User: The target is a TlpA family protein disulfide reductase from Chitinophagaceae: MKQLLFAGLLLLAANTLVQAQPKKGEQAPDISIPNAQGKTVKLSSLKGKVVLIDFWASWCGPCRKAMPGLRTNYAAFKAKGFEIYGVSLDENKNAWKKAVAADQITWIQVNEPGGWESHTARAWNIEQLPSAFLLDKQGKIVATDPTEAQLKALLQTMLP
The starting nanobody, numbered sequentially along its chain, is: EVQLVESGGGLVKPGGSLRLSCAASGFDISGYAMAWFRQAPGKEREFVSKIVGFDKKDYADSVKGRFTISRDNAKNSLYLQMNSLRAEDTAVYYCARLEGYRSNSADIWGQGTLVTVSS

Co-folded model of the target and the binder:
């Protein structure tokens, strides 16, 4: 009795790796890019705080419209251990800095070259703006794209 | 309510030009990747062009050099300038909001506008 062994054809999906966006329950990938003064500010340096990562750009209308709500929650919770880590996808640094001033942004702001093609935007698979991720004190993602009211409720629970 | 409404379709002779418009309401187009698709009779809907971020533009090979995508964020409107039109450009053209920067899948569609290229 001869058994014919068929060599299985392994079809490797050619090279189109769809990088999944980090999800609720996952540890946030680190971010290590400079602020407006050229100083590197690591996301991981904020462990011990509740952190909102806010991906935005000066040209993004809905991002700009969300800034008053972010200012309100930042003012209410900063002293209790809340931080906002703003990641700009601007390719024009002057437009970025002008928007930071115009929107009265006082939290951490970082930017790297490349916009949508930046290392961070690719690593986080950022597909639209705004995109936001709320981290607990250990850097685990606990919410994505919270509304102003959802963010307030989460911060009240996490930072009593 | 989120809506996309196309206009500017019509009948044109080969070699002619048309400009399509898409008025968006219920959302701000500057936060999204926006695109044009088309569907010829008896064919699947196909990608034509997209615009993302500040001004990054991509085109299907079949329309490169003839079609230009643009948008006016102040008017919340997307445009497609179509030059050197050919019979094979005959289709219903759709304005679309894409699910993401790297995706060609749409989550919002317009109703479409018919473009006919014929002698």

Expert: All structures and outcomes here come from computation rather than experiment.

User: Is binding preserved, improved or reduced with histidine in place of the binder's Arg102?

Expert: Reduced, by prediction. This CDR3 arginine hydrogen-bonds to the target backbone at Trp116 and Ile126 and forms a salt bridge with target Glu127. Histidine, shorter and mostly neutral, probably cannot replace those links, and the variant has no reliable pose.

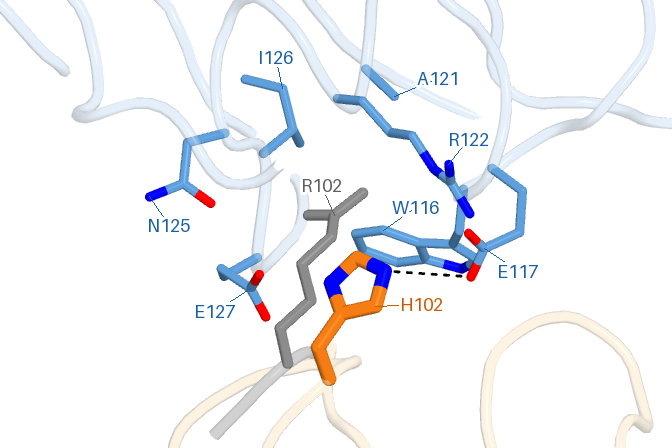
Histidine (orange) in place of Arg102 (gray), with target residues in blue, including Trp116, Ile126 and Glu127. The close-ups each come from a single predicted structure, whose polar contacts are dashed; the text follows the consensus of the predictions, so the two can differ.

User: Is asparagine in place of Ser30 an improvement or a regression?

Expert: A predicted regression. This CDR1 serine hydrogen-bonds to the target backbone at Trp59 and Gly61. The variant cannot be placed with confidence, perhaps because asparagine is too long to sit so close.

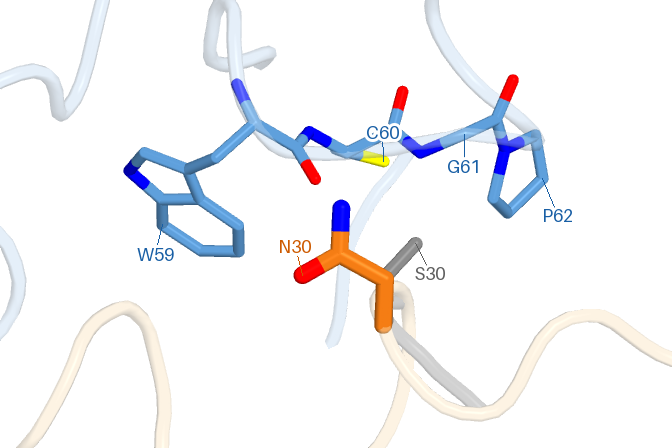
Asparagine in place of Ser30, overlaid on the earlier pose beside target Trp59 and Gly61.

User: Does tryptophan in place of Arg102 weaken or strengthen the association?

Expert: Weakens it in the model. No dependable pose emerges, and a rigid, uncharged ring seems a poor substitute for arginine's flexible reach and several hydrogen-bond donors.

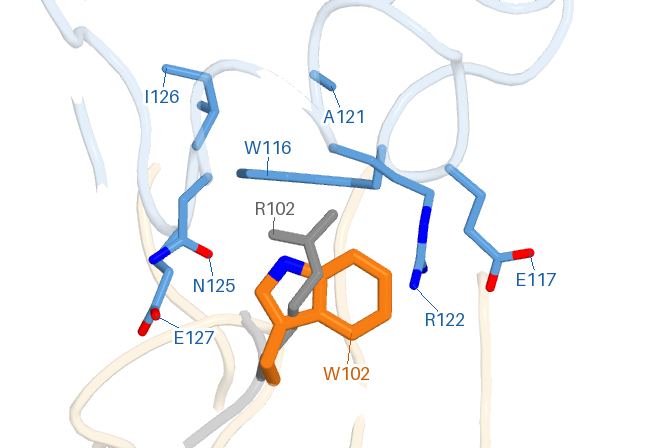
Tryptophan in place of Arg102, with target Trp116, Ile126 and Glu127.

User: Does tryptophan in place of Gly53 make a better binder?

Expert: No, a worse one is predicted. This CDR2 glycine only grazes target Trp59 and Trp116. There may be no room for a large ring, though the variant's placement is too uncertain to tell.

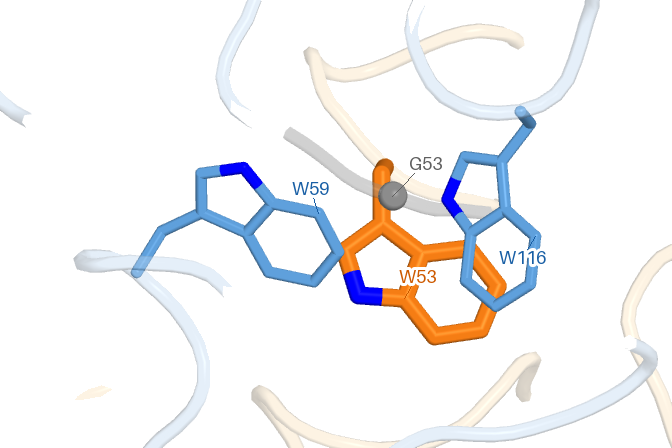
Tryptophan in place of Gly53, with target Trp59 and Trp116.

User: Any binding benefit from lysine in place of Tyr101?

Expert: None; it's a predicted liability. This CDR3 tyrosine rests against target Trp116, Glu117 and Glu127, hydrogen-bonding to both glutamates. Lysine yields no convincing pose, suggesting that complementary charge cannot replace the ring.

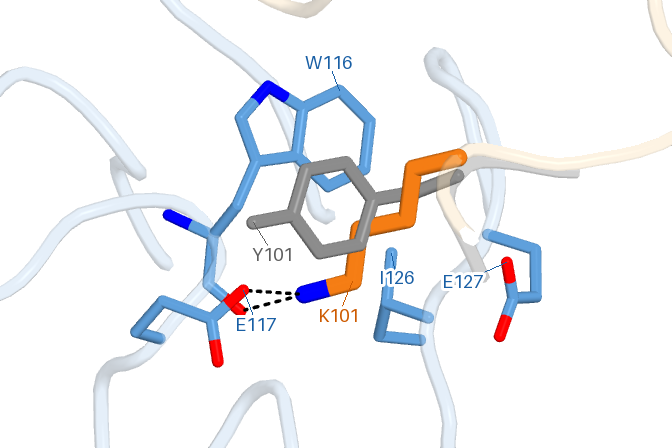
Lysine in place of Tyr101, with target Trp116, Glu117 and Glu127.

User: Is binding preserved, improved or reduced with alanine in place of Gly31?

Expert: Greatly improved, by prediction, so this variant replaces the start as the template for further swaps. In CDR1, glycine only skims the target, whereas alanine packs against its Pro62. Binder Val52 and Lys56 also gain contact with target Trp116, and binder Tyr101 hydrogen-bonds to the target's Leu129 backbone. The methyl group plausibly fills a gap and settles the whole interface.

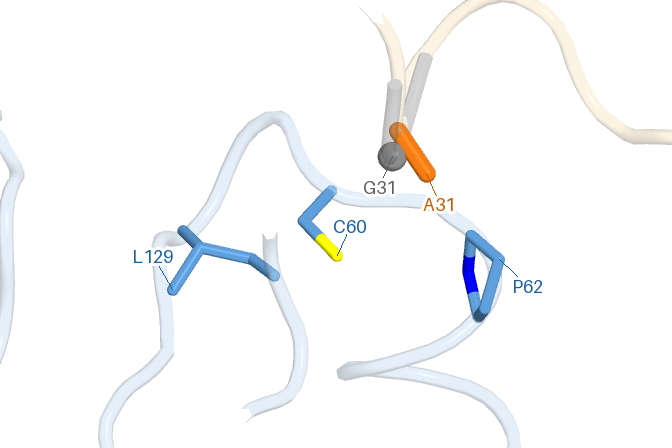
Alanine in place of Gly31, with target Cys60, Pro62 and Leu129.

User: Is alanine in place of Phe54 an improvement or a regression over the template?

Expert: A predicted improvement, and it is carried forward. Both side chains pack against target Trp59 from CDR2, but the backbone of binder Ala31 now gains a hydrogen bond to target Gln128. Less bulk may let the binder seat better.

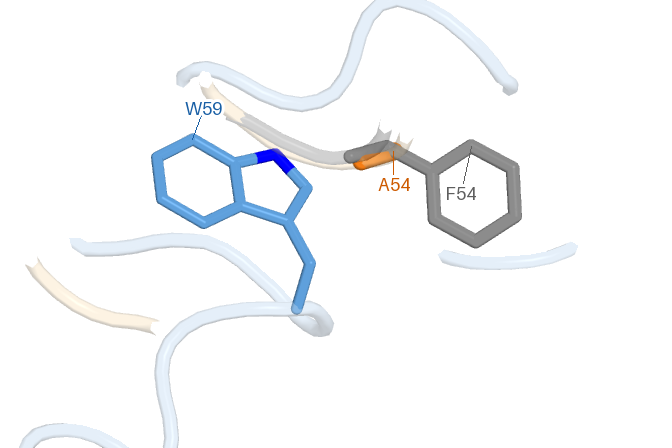
Alanine in place of Phe54, with target Trp59.

User: Does lysine in place of Glu99 weaken or strengthen the association?

Expert: Strengthens it in the model, so the swap joins the template. Either CDR3 residue merely brushes the target, and binder Lys56 loses a salt bridge to target Glu91, so the contacts don't explain the gain. Positive charge may suit nearby target Glu127.

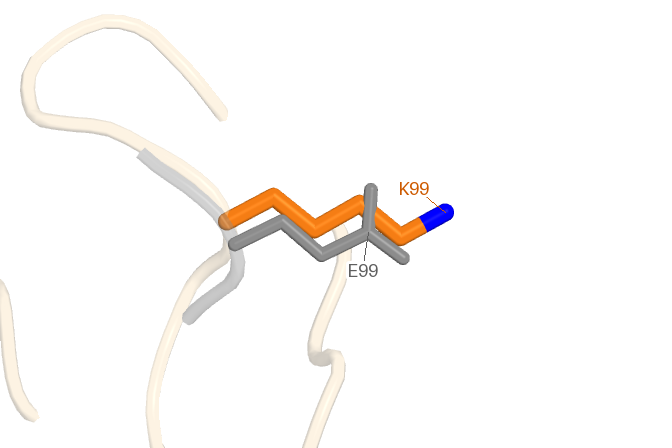
Lysine in place of Glu99, with no target residue close enough to draw.

User: Does glycine in place of Ala54 make a better binder?

Expert: No, a far worse one is predicted, so alanine stays. Packing against target Trp59 nearly vanishes. Binder Ala31 and Tyr32 lose contacts with target Gln128, as does binder Val52 with target Trp116, although the salt bridge to target Glu91 returns. The methyl group appears to support contacts well beyond its own.

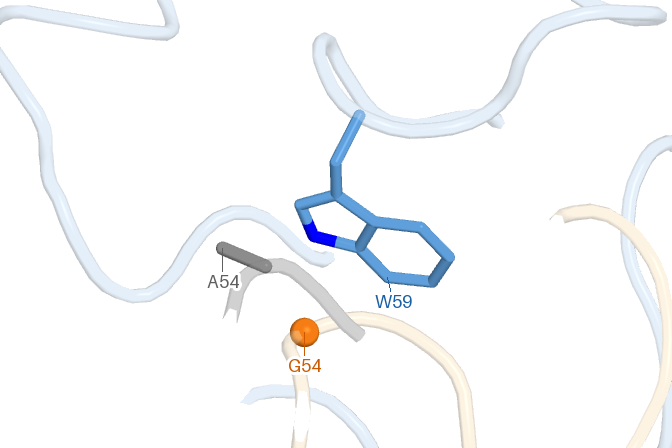
Glycine in place of Ala54, with target Trp59.

User: Any binding benefit from aspartate in place of Tyr101?

Expert: None; it's a large predicted liability. The template's tyrosine nestles among target Trp59, Trp116, Glu127, Gln128 and Leu129. Aspartate gives no trustworthy pose, probably because it removes the ring and brings negative charge near target Glu127.

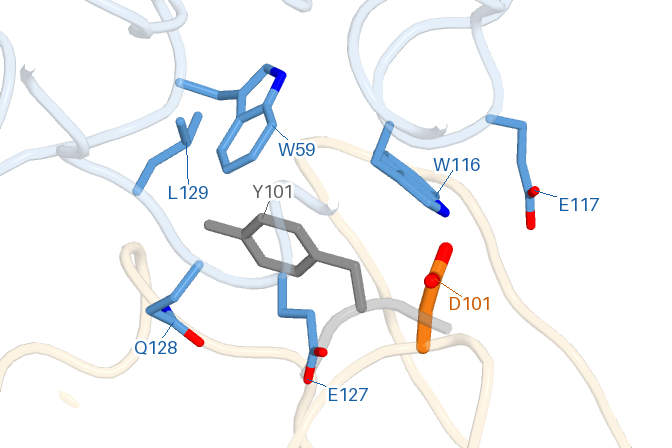
Aspartate in place of Tyr101, overlaid on the earlier pose beside target Trp59, Trp116 and Glu127.

User: Is binding preserved, improved or reduced with glutamate in place of Arg102?

Expert: Sharply reduced, by prediction. Arginine lies near the target's like-charged Arg122, but hydrogen-bonds to target Asn125 and the backbone of Trp116 and Ile126. Glutamate cannot donate such bonds, which may be why no clear pose emerges.

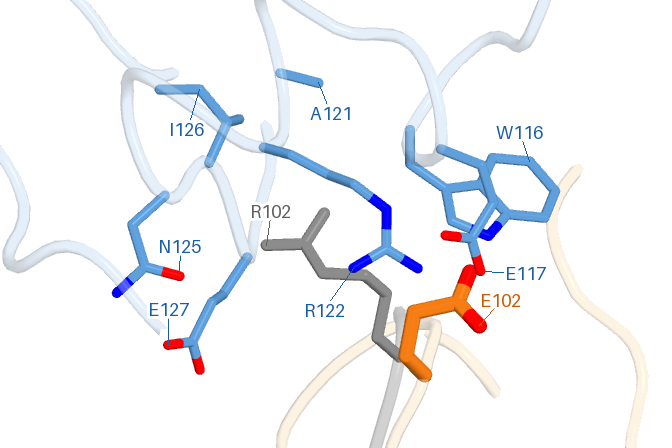
Glutamate in place of Arg102, overlaid on the earlier pose beside target Arg122, Asn125 and Ile126.

User: Is tryptophan in place of Tyr101 an improvement or a regression?

Expert: A large predicted regression. Tryptophan reaches target Leu89 and Ile126 but gives up target Trp59 and the hydrogen bond to the Leu129 backbone. Binder Arg102 gains a salt bridge to target Glu117 while losing its bond to Asn125, and CDR1 loses its hold on target Gln128. The larger ring seems to displace its neighbours.

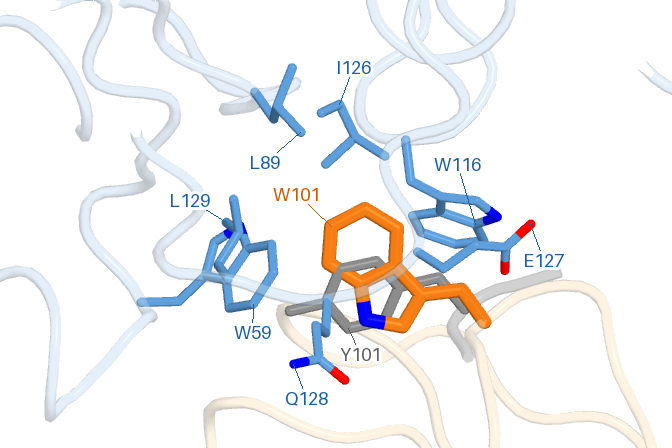
Tryptophan in place of Tyr101, with target Trp59, Leu89 and Leu129.

User: Does arginine in place of Asp28 weaken or strengthen the association?

Expert: Weakens it greatly in the model. This CDR1 aspartate lies against target Pro62 and, in the starting design, pairs with target Lys65. Arginine leaves the pose unresolved, possibly through bulk or repulsion from that lysine.

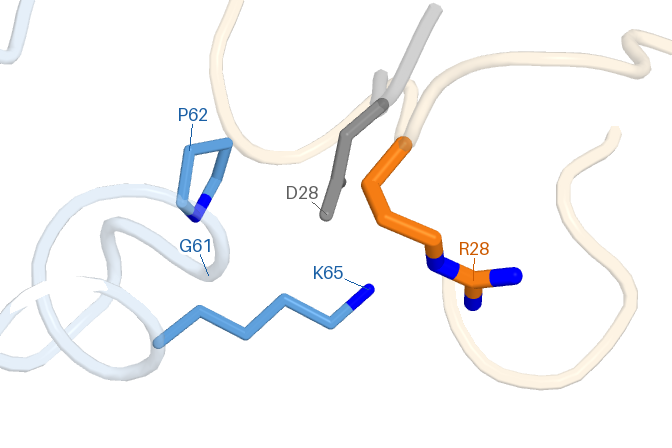
Arginine in place of Asp28, with target Pro62 and Lys65.

User: Does serine in place of Asp28 make a better binder?

Expert: No, a far worse one is predicted. Even this small, neutral residue gives no reliable pose, so bulk and repulsion cannot be the whole explanation. Aspartate's own charge or shape probably matters.

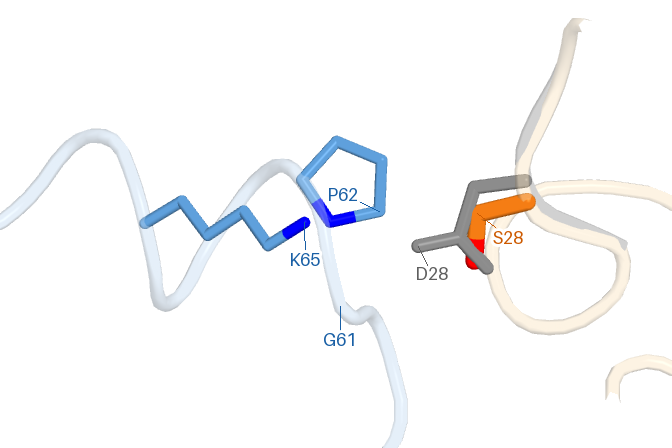
Serine in place of Asp28, with target Pro62 and Lys65.

User: Any binding benefit from lysine in place of Ser30?

Expert: None; it's a major predicted liability. The template's serine hydrogen-bonds to the target's Gly61 backbone. Lysine, like asparagine, leaves the placement uncertain, suggesting a tight site suited to a small hydroxyl.

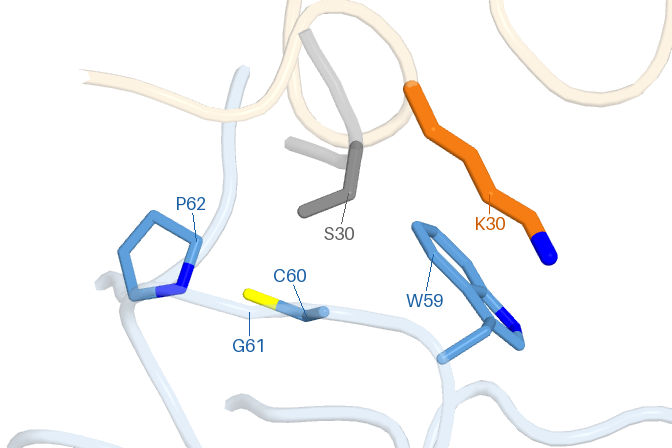
Lysine in place of Ser30, with target Trp59 and Gly61.

User: Is binding preserved, improved or reduced with phenylalanine in place of Tyr101?

Expert: Reduced, by prediction. The ring keeps its packing partners, but without the hydroxyl, the bond to the target's Leu129 backbone disappears. Binder Ala31 and Tyr32 also lose contacts with target Gln128. The hydroxyl apparently helps align the interface.

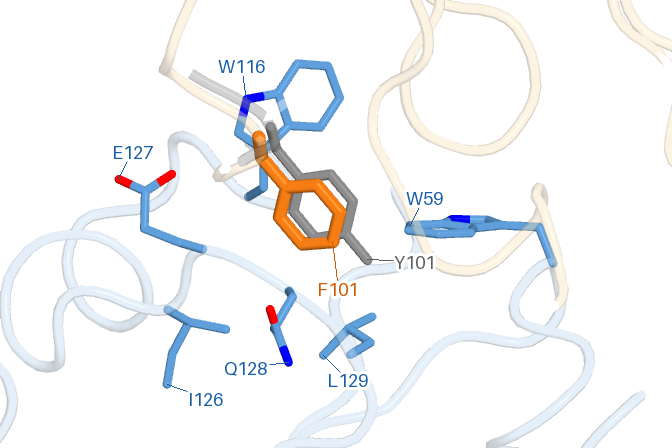
Phenylalanine in place of Tyr101, with target Trp116, Gln128 and Leu129.

User: Is leucine in place of Lys56 an improvement or a regression?

Expert: A large predicted regression. Both CDR2 residues pack against target Trp116, but other contacts shift. Binder Arg102 trades packing on target Glu117 for Trp116, binder Tyr101 leaves target Trp59, and binder Ala31 loses its bond to target Gln128. Lysine's charge may matter near target Glu91 and Glu117.

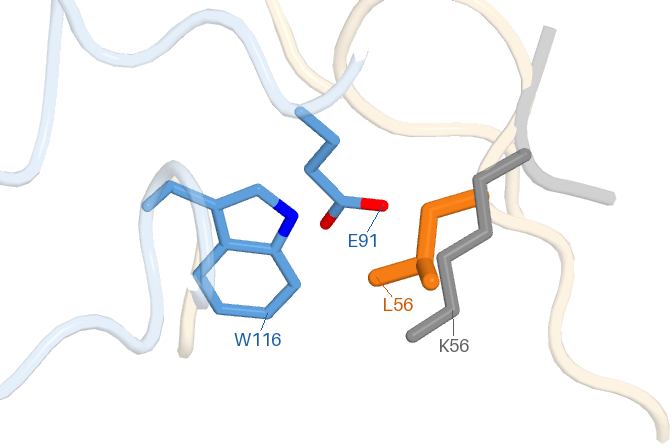
Leucine in place of Lys56, with target Glu91 and Trp116.

User: Does methionine in place of Lys56 weaken or strengthen the association?

Expert: Weakens it greatly in the model. Packing against target Trp116 persists, so the contacts offer no explanation. Methionine is unbranched like lysine but neutral like leucine, which again suggests that the charge matters.

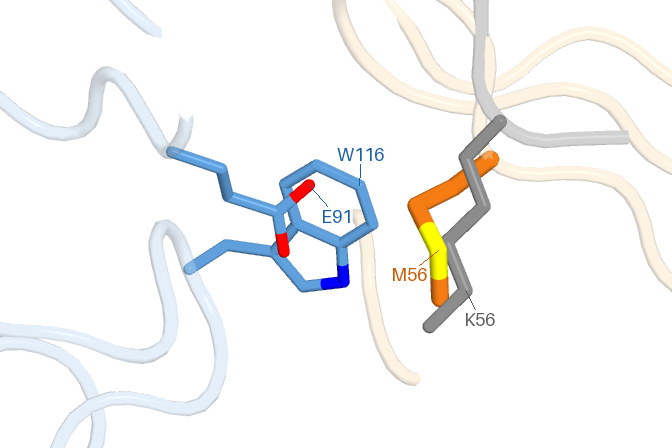
Methionine in place of Lys56, with target Glu91 and Trp116.

User: Which variant ranks best overall?

Expert: The one with alanine in place of both Gly31 and Phe54, and lysine in place of Glu99. It is predicted to bind far better than the start, with a confidently modelled interface.

Its sequence is: EVQLVESGGGLVKPGGSLRLSCAASGFDISAYAMAWFRQAPGKEREFVSKIVGADKKDYADSVKGRFTISRDNAKNSLYLQMNSLRAEDTAVYYCARLKGYRSNSADIWGQGTLVTVSS

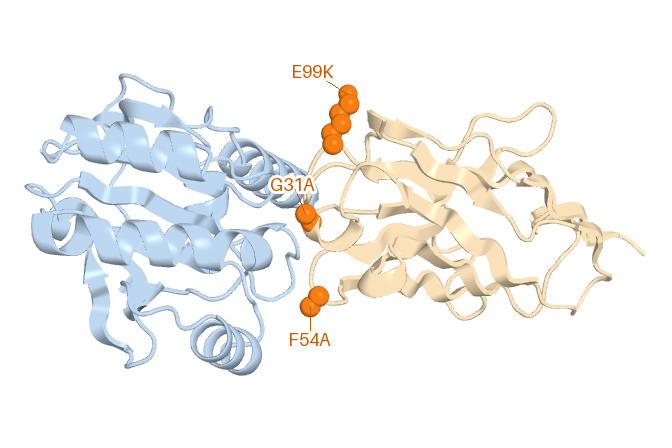
The whole complex, with the target pale blue, the binder pale orange and side chains that differ from the start as orange spheres.

User: What does this target want from a binder?

Expert: The predictions favor a CDR3 anchored by Tyr101 and Arg102. The tyrosine sets its ring against target Trp59 and Trp116 and its hydroxyl at the target's Leu129 backbone, while the arginine donates hydrogen bonds to the target backbone at Trp116 and Ile126. At the binder's peripheral position 99, lysine is preferred to glutamate.

In CDR1, they favor compact residues against target Gly61 and Pro62: acidic Asp28, hydrogen-bonding Ser30 and Ala31 with its methyl group. In CDR2, they favor Ala54 against target Trp59 and positively charged Lys56 against target Trp116.

They argue against added bulk at binder positions 30 and 53, glycine at 31 or 54, neutral hydrophobic residues at 56, and replacing Asp28, Arg102 or Tyr101, the last even with another aromatic residue.